# Designing an antibody against a cupredoxin-like protein

A leucine on a short helix lies beside a stretch of β-strands, with acidic residues nearby. This is the site under study on an EfeO-type cupredoxin-like domain-containing protein from a Gemmatimonadota bacterium, and the binder is an antibody Fv. Every structure and every verdict on binding here comes from prediction, with nothing measured.

Target sequence: MRPRYLTALAALTCVLAAGACERSDPELQPDDLLRDSLGLGDADRVHTVRISTEADRERAEPATVEIVPGDLVQFMTEDRRPHTVAFLMDSLPDAEAAFLRGGAQEGSPPLVDPESRFLVSFRDAPEGRYPFVVEGTGEAARGVVVVAPPQGRR

Starting antibody: VH: EVQLVQSGAEVKEPGSSVKVSCKASGGSLSRYAISWVRQAPGQGLEWMGVILPLFGKANYAQKFQGRVTITADESTTTVYMELSSLRSDDTALYYCARSELWDKNVFVGPYQLDPWGQGTLVTVSS VL: AIRMTQSPSSLSASVGDRVTITCRASQSIRKKLNWYQQKPGKAPKVLIYGASSLQSGVPSRFSGSGSGTDFTLTISRLQPEDFATYYCQQDIRSRSSFGGGTKVEIK

Residues are numbered sequentially along each chain, without an antibody numbering scheme. The helix leucine is target Leu38. At the start, heavy-chain CDR-H2 covers it and reaches the strand residues Leu119 and Ser121, CDR-H3 meets target Leu33 and Leu119, and light-chain CDR-L3 gathers around target Asp36. Each mutant is compared with the baseline, the best design so far.

## What happens with methionine in place of heavy-chain Leu52, tyrosine in place of heavy-chain Phe107 and lysine in place of light-chain Arg93?

The mutant scores below the baseline. Met52 in CDR-H2 and Tyr107 in CDR-H3 still lie against target Leu38 and Leu33, respectively. In CDR-L3, however, Lys93 lacks arginine's hydrogen bond to the target Ser37 backbone, and Ser94 loses bonds to target Arg35 and Asp36, which may contribute.

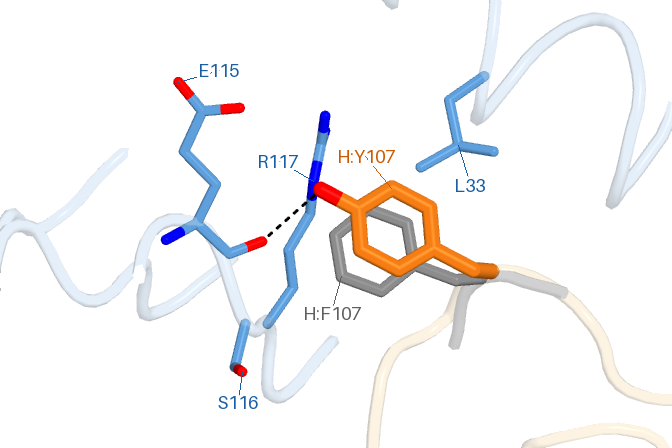
Tyrosine in place of heavy-chain Phe107 near target Leu33 and Arg117, with the old side chain gray, the new one orange and target residues blue. Throughout, dashed lines are the polar contacts of just the one model drawn; the text counts only contacts that most of the models share.

## How about valine in place of heavy-chain Phe107, asparagine in place of heavy-chain Tyr111 and glycine in place of light-chain Ser94?

The modelled interface deteriorates. Val107 trades target Leu33 for Leu38, Asn111 loses a faint contact with target Ser37, and Gly94 gives up serine's bonds to target Arg35 and Asp36. New heavy-chain hydrogen bonds elsewhere apparently do not compensate.

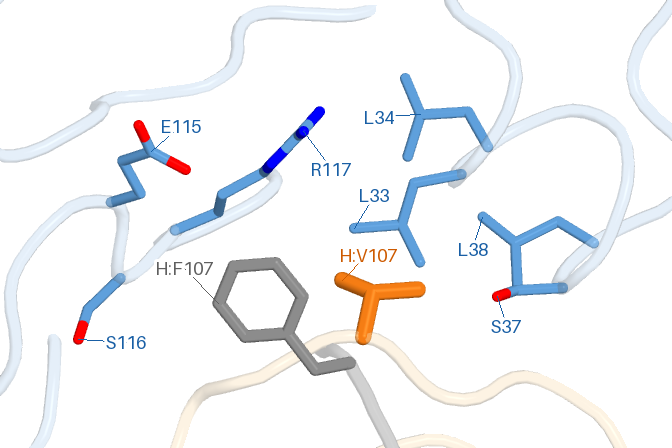
Valine in place of heavy-chain Phe107, with target Leu33, Leu34 and Leu38.

## What comes of proline in place of heavy-chain Gly56 and serine in place of heavy-chain Phe107?

The calculation disfavors the pair. Pro56 makes fuller contact with target Arg123, but heavy-chain Pro53 and Leu54 lose their backbone bonds to target Arg123 and Ser121. Proline may constrain CDR-H2 awkwardly, while the small, polar Ser107 only grazes target Leu33.

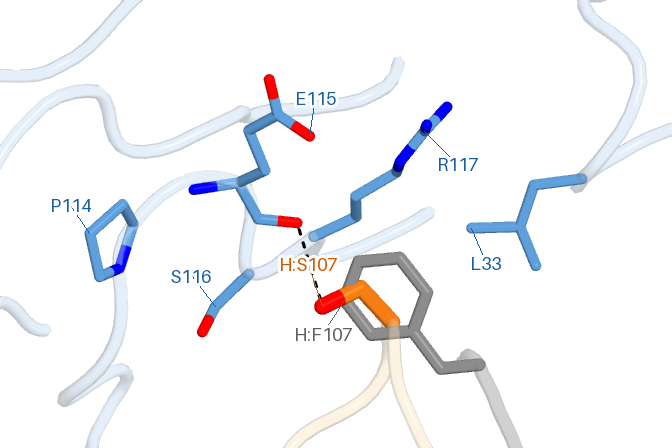
Serine in place of heavy-chain Phe107, with target Leu33, Ser116 and Arg117.

## What about glutamine in place of heavy-chain Leu54, asparagine in place of heavy-chain Phe107 and tyrosine in place of light-chain Arg95?

This mutant scores below the baseline. Gln54 keeps leucine's contacts and adds a hydrogen bond to target Gln105. But Asn107 leaves target Leu33, and uncharged Tyr95 loses the salt bridge to target Asp36. The losses may outweigh the added bond.

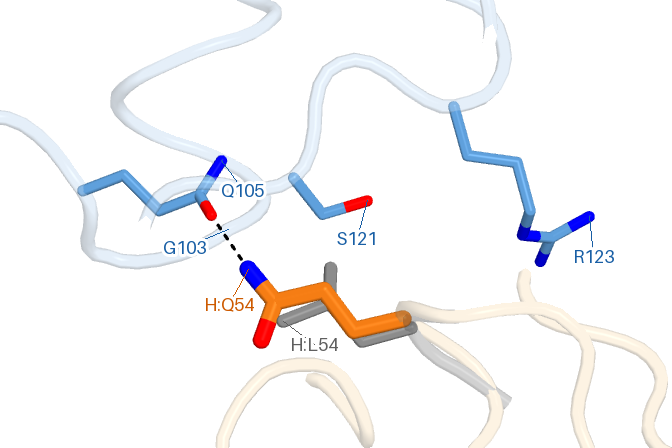
Glutamine in place of heavy-chain Leu54, with target Gln105 and Ser121.

## How does the heavy chain fare with aspartate in place of Ser28, leucine in place of Gly56 and arginine in place of Asn105?

It scores far below the baseline, and the antibody cannot be placed reliably. The original residues only brush the target: Ser28 at Gly102, Gly56 at Arg123, and Asn105 around Pro110 and Arg117. Added bulk or charge could be responsible, but there are no dependable new contacts to inspect.

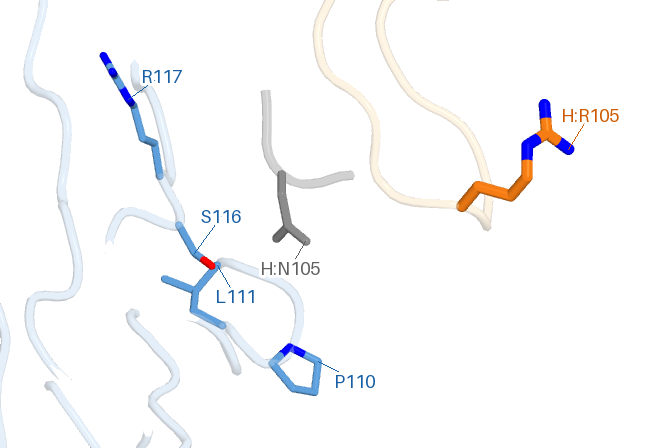
Arginine in place of heavy-chain Asn105, overlaid on the baseline pose near target Pro110, Leu111 and Arg117.

## What follows from glycine in place of heavy-chain Leu52, tyrosine in place of heavy-chain Pro53 and threonine in place of light-chain Ile92?

The calculation strongly disfavors them and finds no trustworthy arrangement. Previously, Leu52 covered target Leu38, Pro53 bonded through its backbone to target Arg123, and Ile92 rested on target Asp36. Removing both a hydrophobic side chain and a rigid proline plausibly unsettles CDR-H2.

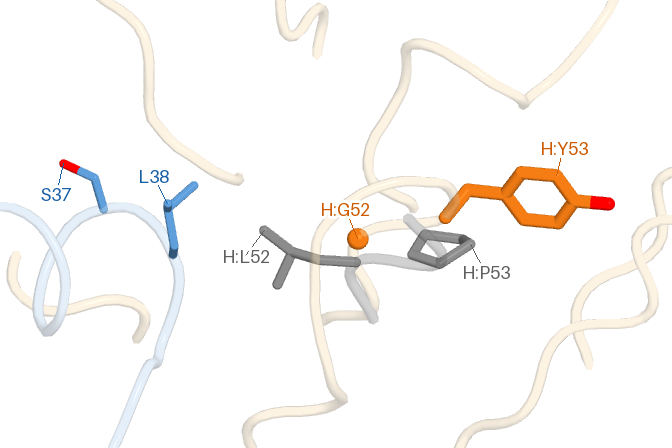
Glycine and tyrosine in place of heavy-chain Leu52 and Pro53, overlaid on the baseline pose beside target Ser37 and Leu38.

## What if the heavy chain has tyrosine in place of Leu52, glutamine in place of Pro53 and leucine in place of Phe107?

The modelled interface deteriorates. Tyr52 retains target Leu38 and adds a bond to the Ser37 backbone, Gln53 keeps the backbone bond to target Arg123, and Leu107 reaches target Leu34 as well as Leu33. These contacts do not explain the decline.

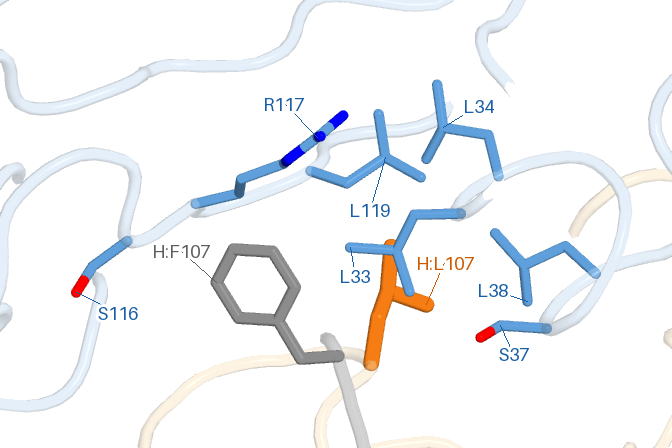
Leucine in place of heavy-chain Phe107, with target Leu33, Leu34 and Leu38.

## What happens with arginine in place of heavy-chain Lys57, glutamine in place of heavy-chain Asn105 and threonine in place of light-chain Arg93?

The combination is disfavored by the calculation. Arg57 preserves the contact with target Leu40 and the salt bridge to Asp44, while Gln105 remains loosely engaged. The visible losses are in CDR-L3: Thr93 lacks the bond to target Ser37, and its neighbours loosen around target Arg35 and Asp36.

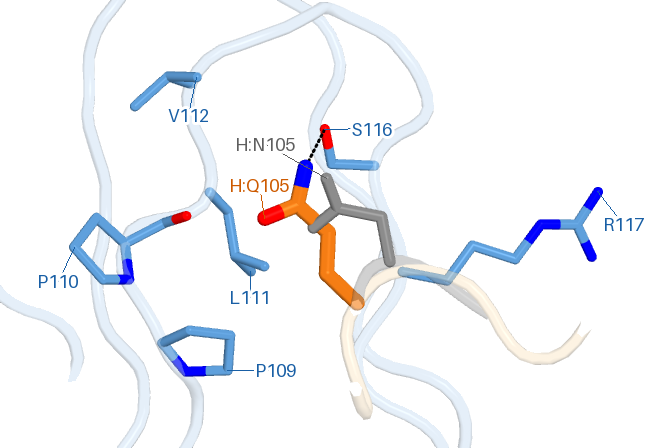
Glutamine in place of heavy-chain Asn105, with target Pro110, Leu111 and Val112.

## How about tyrosine in place of heavy-chain Gly56, glycine in place of heavy-chain Phe107 and arginine in place of light-chain Ile92?

The mutant scores below the baseline. Tyr56 leans on target Arg123 and bonds to Asp124, and Arg92 forms a salt bridge with target Asp36. Against that, Gly107 has no side chain to cover target Leu33, and light-chain Arg93 and Ser94 lose hydrogen bonds to the helix backbone.

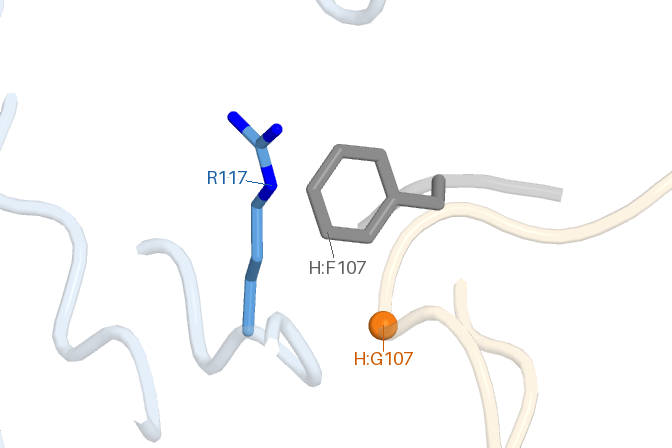
Glycine in place of heavy-chain Phe107 near target Arg117, with the old binder overlaid on the new pose.

## What comes of arginine in place of heavy-chain Pro53 and arginine in place of light-chain Ser94?

The calculation finds little difference, so the baseline stays. Arg53 loses the bond to target Arg123, and Arg94 exchanges serine's hydrogen bonds for contact with target Ser37 and Leu38. Target Asp36 swaps its salt bridge with light-chain Arg95 for bridges with light-chain Arg30 and Arg93, so gains and losses may cancel.

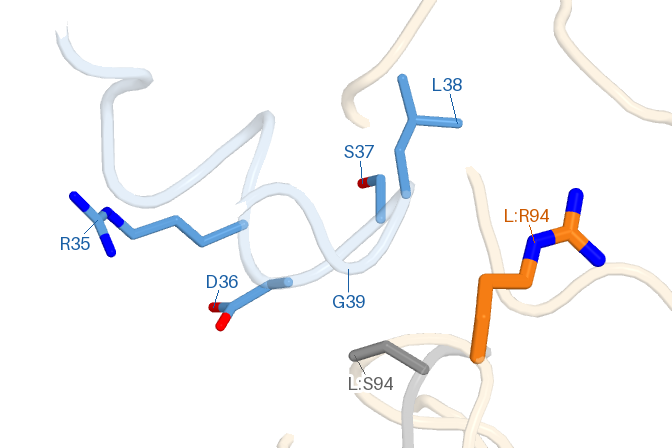
Arginine in place of light-chain Ser94, with target Asp36, Ser37 and Leu38.

## What about arginine in place of heavy-chain Lys57, histidine in place of heavy-chain Phe107 and asparagine in place of light-chain Ser94?

The modelled interface deteriorates. Arg57 again does what lysine did, but the more polar His107 drifts from target Leu33 toward Asp113 and Glu115. Asn94 loses serine's bonds to target Arg35 and Asp36, so both CDR-H3 and CDR-L3 give up helix contacts.

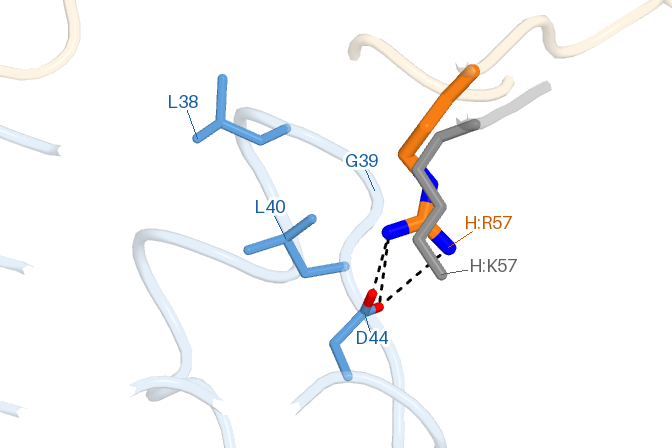
Arginine in place of heavy-chain Lys57, with target Leu40 and Asp44.

## How does the heavy chain fare with leucine in place of Phe55, arginine in place of Asn59 and tyrosine in place of Asn105?

It is disfavored by the calculation, and the pose shifts. Arg59 and Tyr105 turn glancing contacts into firmer ones with target Gly39 and Pro110, respectively. Leu55 keeps target Leu38 and Leu72 but loses Leu119 and Ser121, suggesting that phenylalanine's broad ring spans this patch better.

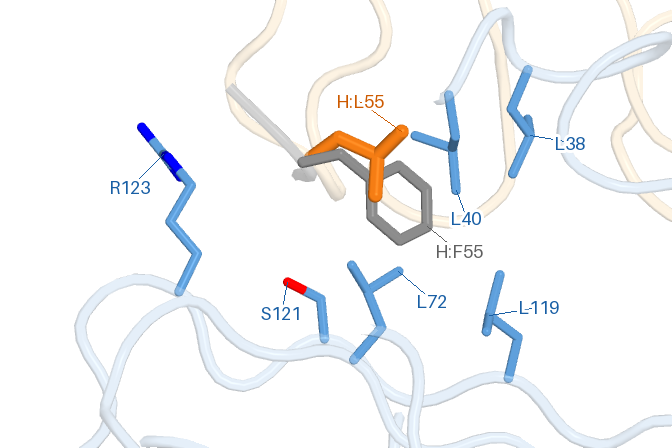
Leucine in place of heavy-chain Phe55, with target Leu38, Leu72, Leu119 and Ser121.

## What follows from glycine in place of heavy-chain Val106 and glutamine in place of light-chain Arg93?

The modelled interface improves, and this mutant becomes the baseline. Gly106 gives up valine's contact with target Leu119, and Gln93 drops the bond to target Ser37. Meanwhile, heavy-chain Phe107 gains contact with target Leu34 and a backbone-to-backbone bond with Arg117, and heavy-chain Pro110 settles on target Ser37.

Glycine's flexibility may let CDR-H3 sit closer, although neither mutation is tested alone. The gain comes despite light-chain Arg95 losing its salt bridge to target Asp36.

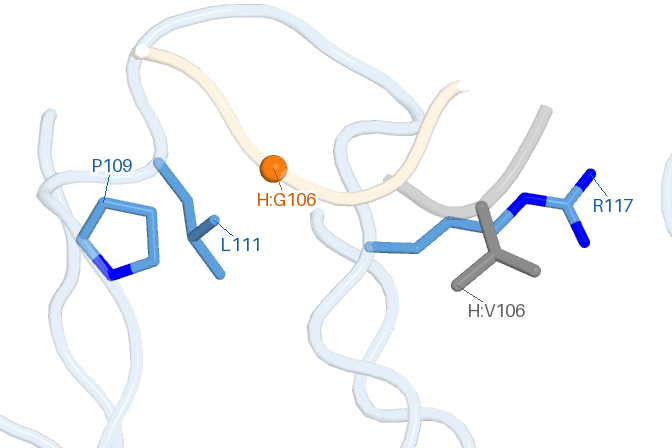
Glycine in place of heavy-chain Val106 near target Pro109, Leu111 and Arg117, with the old binder overlaid on the new pose.

## What if the heavy chain has glycine in place of Leu54 and phenylalanine in place of Asn59?

The pair scores below the new baseline. Phe59 makes fuller contact with target Leu38 and Gly39, but Gly54 loses leucine's fit against target Gln105 and Ser121, along with the backbone bond to Ser121. Leucine may help hold that backbone in position.

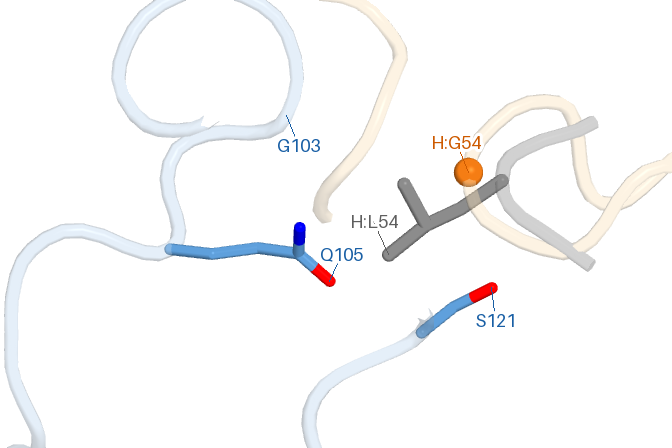
Glycine in place of heavy-chain Leu54, with target Gly103, Gln105 and Ser121.

## What happens with isoleucine in place of heavy-chain Leu52, tyrosine in place of heavy-chain Trp102 and alanine in place of light-chain Ser94?

The calculation favors this mutant, and all its mutations are carried forward. Ile52 restores close contact with target Leu38, which leucine had come to graze. Where tryptophan only skimmed target Leu119, Tyr102 bonds to its backbone and lies against target Pro109 and Phe118.

Ala94 loses a bond to target Ser37 but keeps the backbone bond to Asp36 and the contact with Leu38. Tyrosine's mix of ring and hydroxyl is a plausible source of the gain, though the credit cannot be divided.

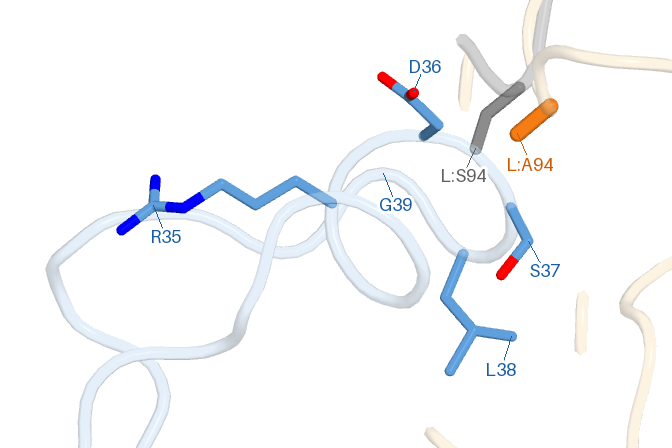
Alanine in place of light-chain Ser94, with target Asp36, Ser37 and Leu38.

## How does the heavy chain fare with tyrosine in place of Leu54, isoleucine in place of Gly106 and serine in place of Phe107?

It scores far below the baseline, with no reliable placement. In the baseline, Leu54 fits against target Gly103, Gln105 and Ser121, while Phe107 spans target Leu34, Leu38, Arg117 and Leu119. Serine cannot cover that surface, and a branched side chain at 106 may stiffen the loop again.

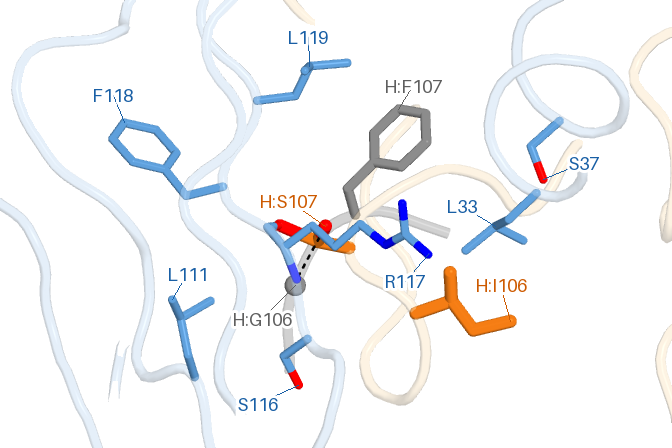
Serine and isoleucine in place of heavy-chain Phe107 and Gly106, overlaid on the baseline pose near target Leu33, Arg117 and Leu119.

## What comes of leucine in place of heavy-chain Val108 and phenylalanine in place of light-chain Ile92?

The modelled interface deteriorates sharply. Both larger side chains touch more of the helix, Leu108 at target Ser37 and Leu38, and Phe92 at target Asp36. Yet heavy-chain Asn59 and Asn105 lose hydrogen bonds to target Leu38 and Asp113, and Tyr102 leaves target Pro109. The extra bulk may wedge other contacts apart.

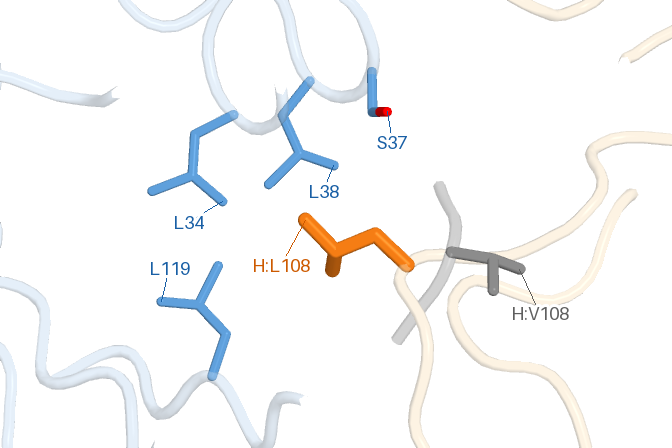
Leucine in place of heavy-chain Val108, with target Leu34, Ser37 and Leu38.

## What this target wants from a binder

The best design carries heavy-chain Ile52, Tyr102 and Gly106 with light-chain Gln93 and Ala94. It scores far above the starting antibody, and its interface is predicted with confidence.

Final antibody: VH: EVQLVQSGAEVKEPGSSVKVSCKASGGSLSRYAISWVRQAPGQGLEWMGVIIPLFGKANYAQKFQGRVTITADESTTTVYMELSSLRSDDTALYYCARSELYDKNGFVGPYQLDPWGQGTLVTVSS VL: AIRMTQSPSSLSASVGDRVTITCRASQSIRKKLNWYQQKPGKAPKVLIYGASSLQSGVPSRFSGSGSGTDFTLTISRLQPEDFATYYCQQDIQARSSFGGGTKVEIK

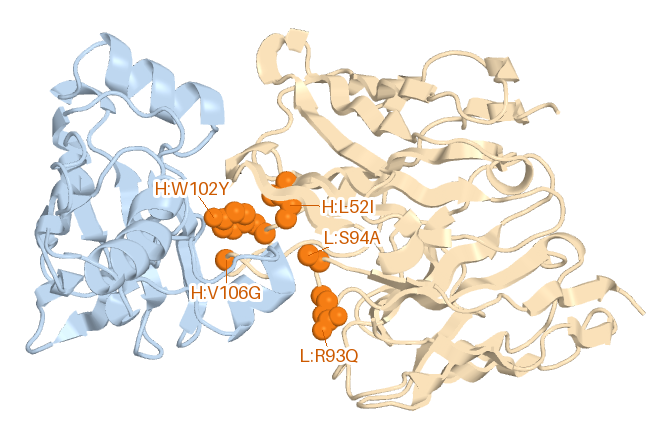
The final complex, with the target pale blue, the binder pale orange and the side chains that differ from the start as orange spheres.

The predictions favor hydrophobic cover for target Leu38 and Leu119. Heavy-chain Phe55 and Phe107 each reach both, while heavy-chain Ile52 and light-chain Ala94 help enclose Leu38. Elsewhere on the heavy chain, the favored design has leucine at 54 against target Ser121, a positive charge at 57 for target Asp44, tyrosine at 102 beside target Phe118, and flexible glycine at 106.

Backbone hydrogen bonds appear to align these side chains: heavy-chain Pro53, Leu54 and Phe107 bond to target Arg123, Ser121 and Arg117, and light-chain Ala94 to target Asp36. A salt bridge to Asp36 seems dispensable.

Since the mutations always come in groups, advice on single positions remains an inference. The predictions lean against replacing heavy-chain Leu54, Phe55, Gly56 or Phe107, and against enlarging heavy-chain Val108 and light-chain Ile92 together.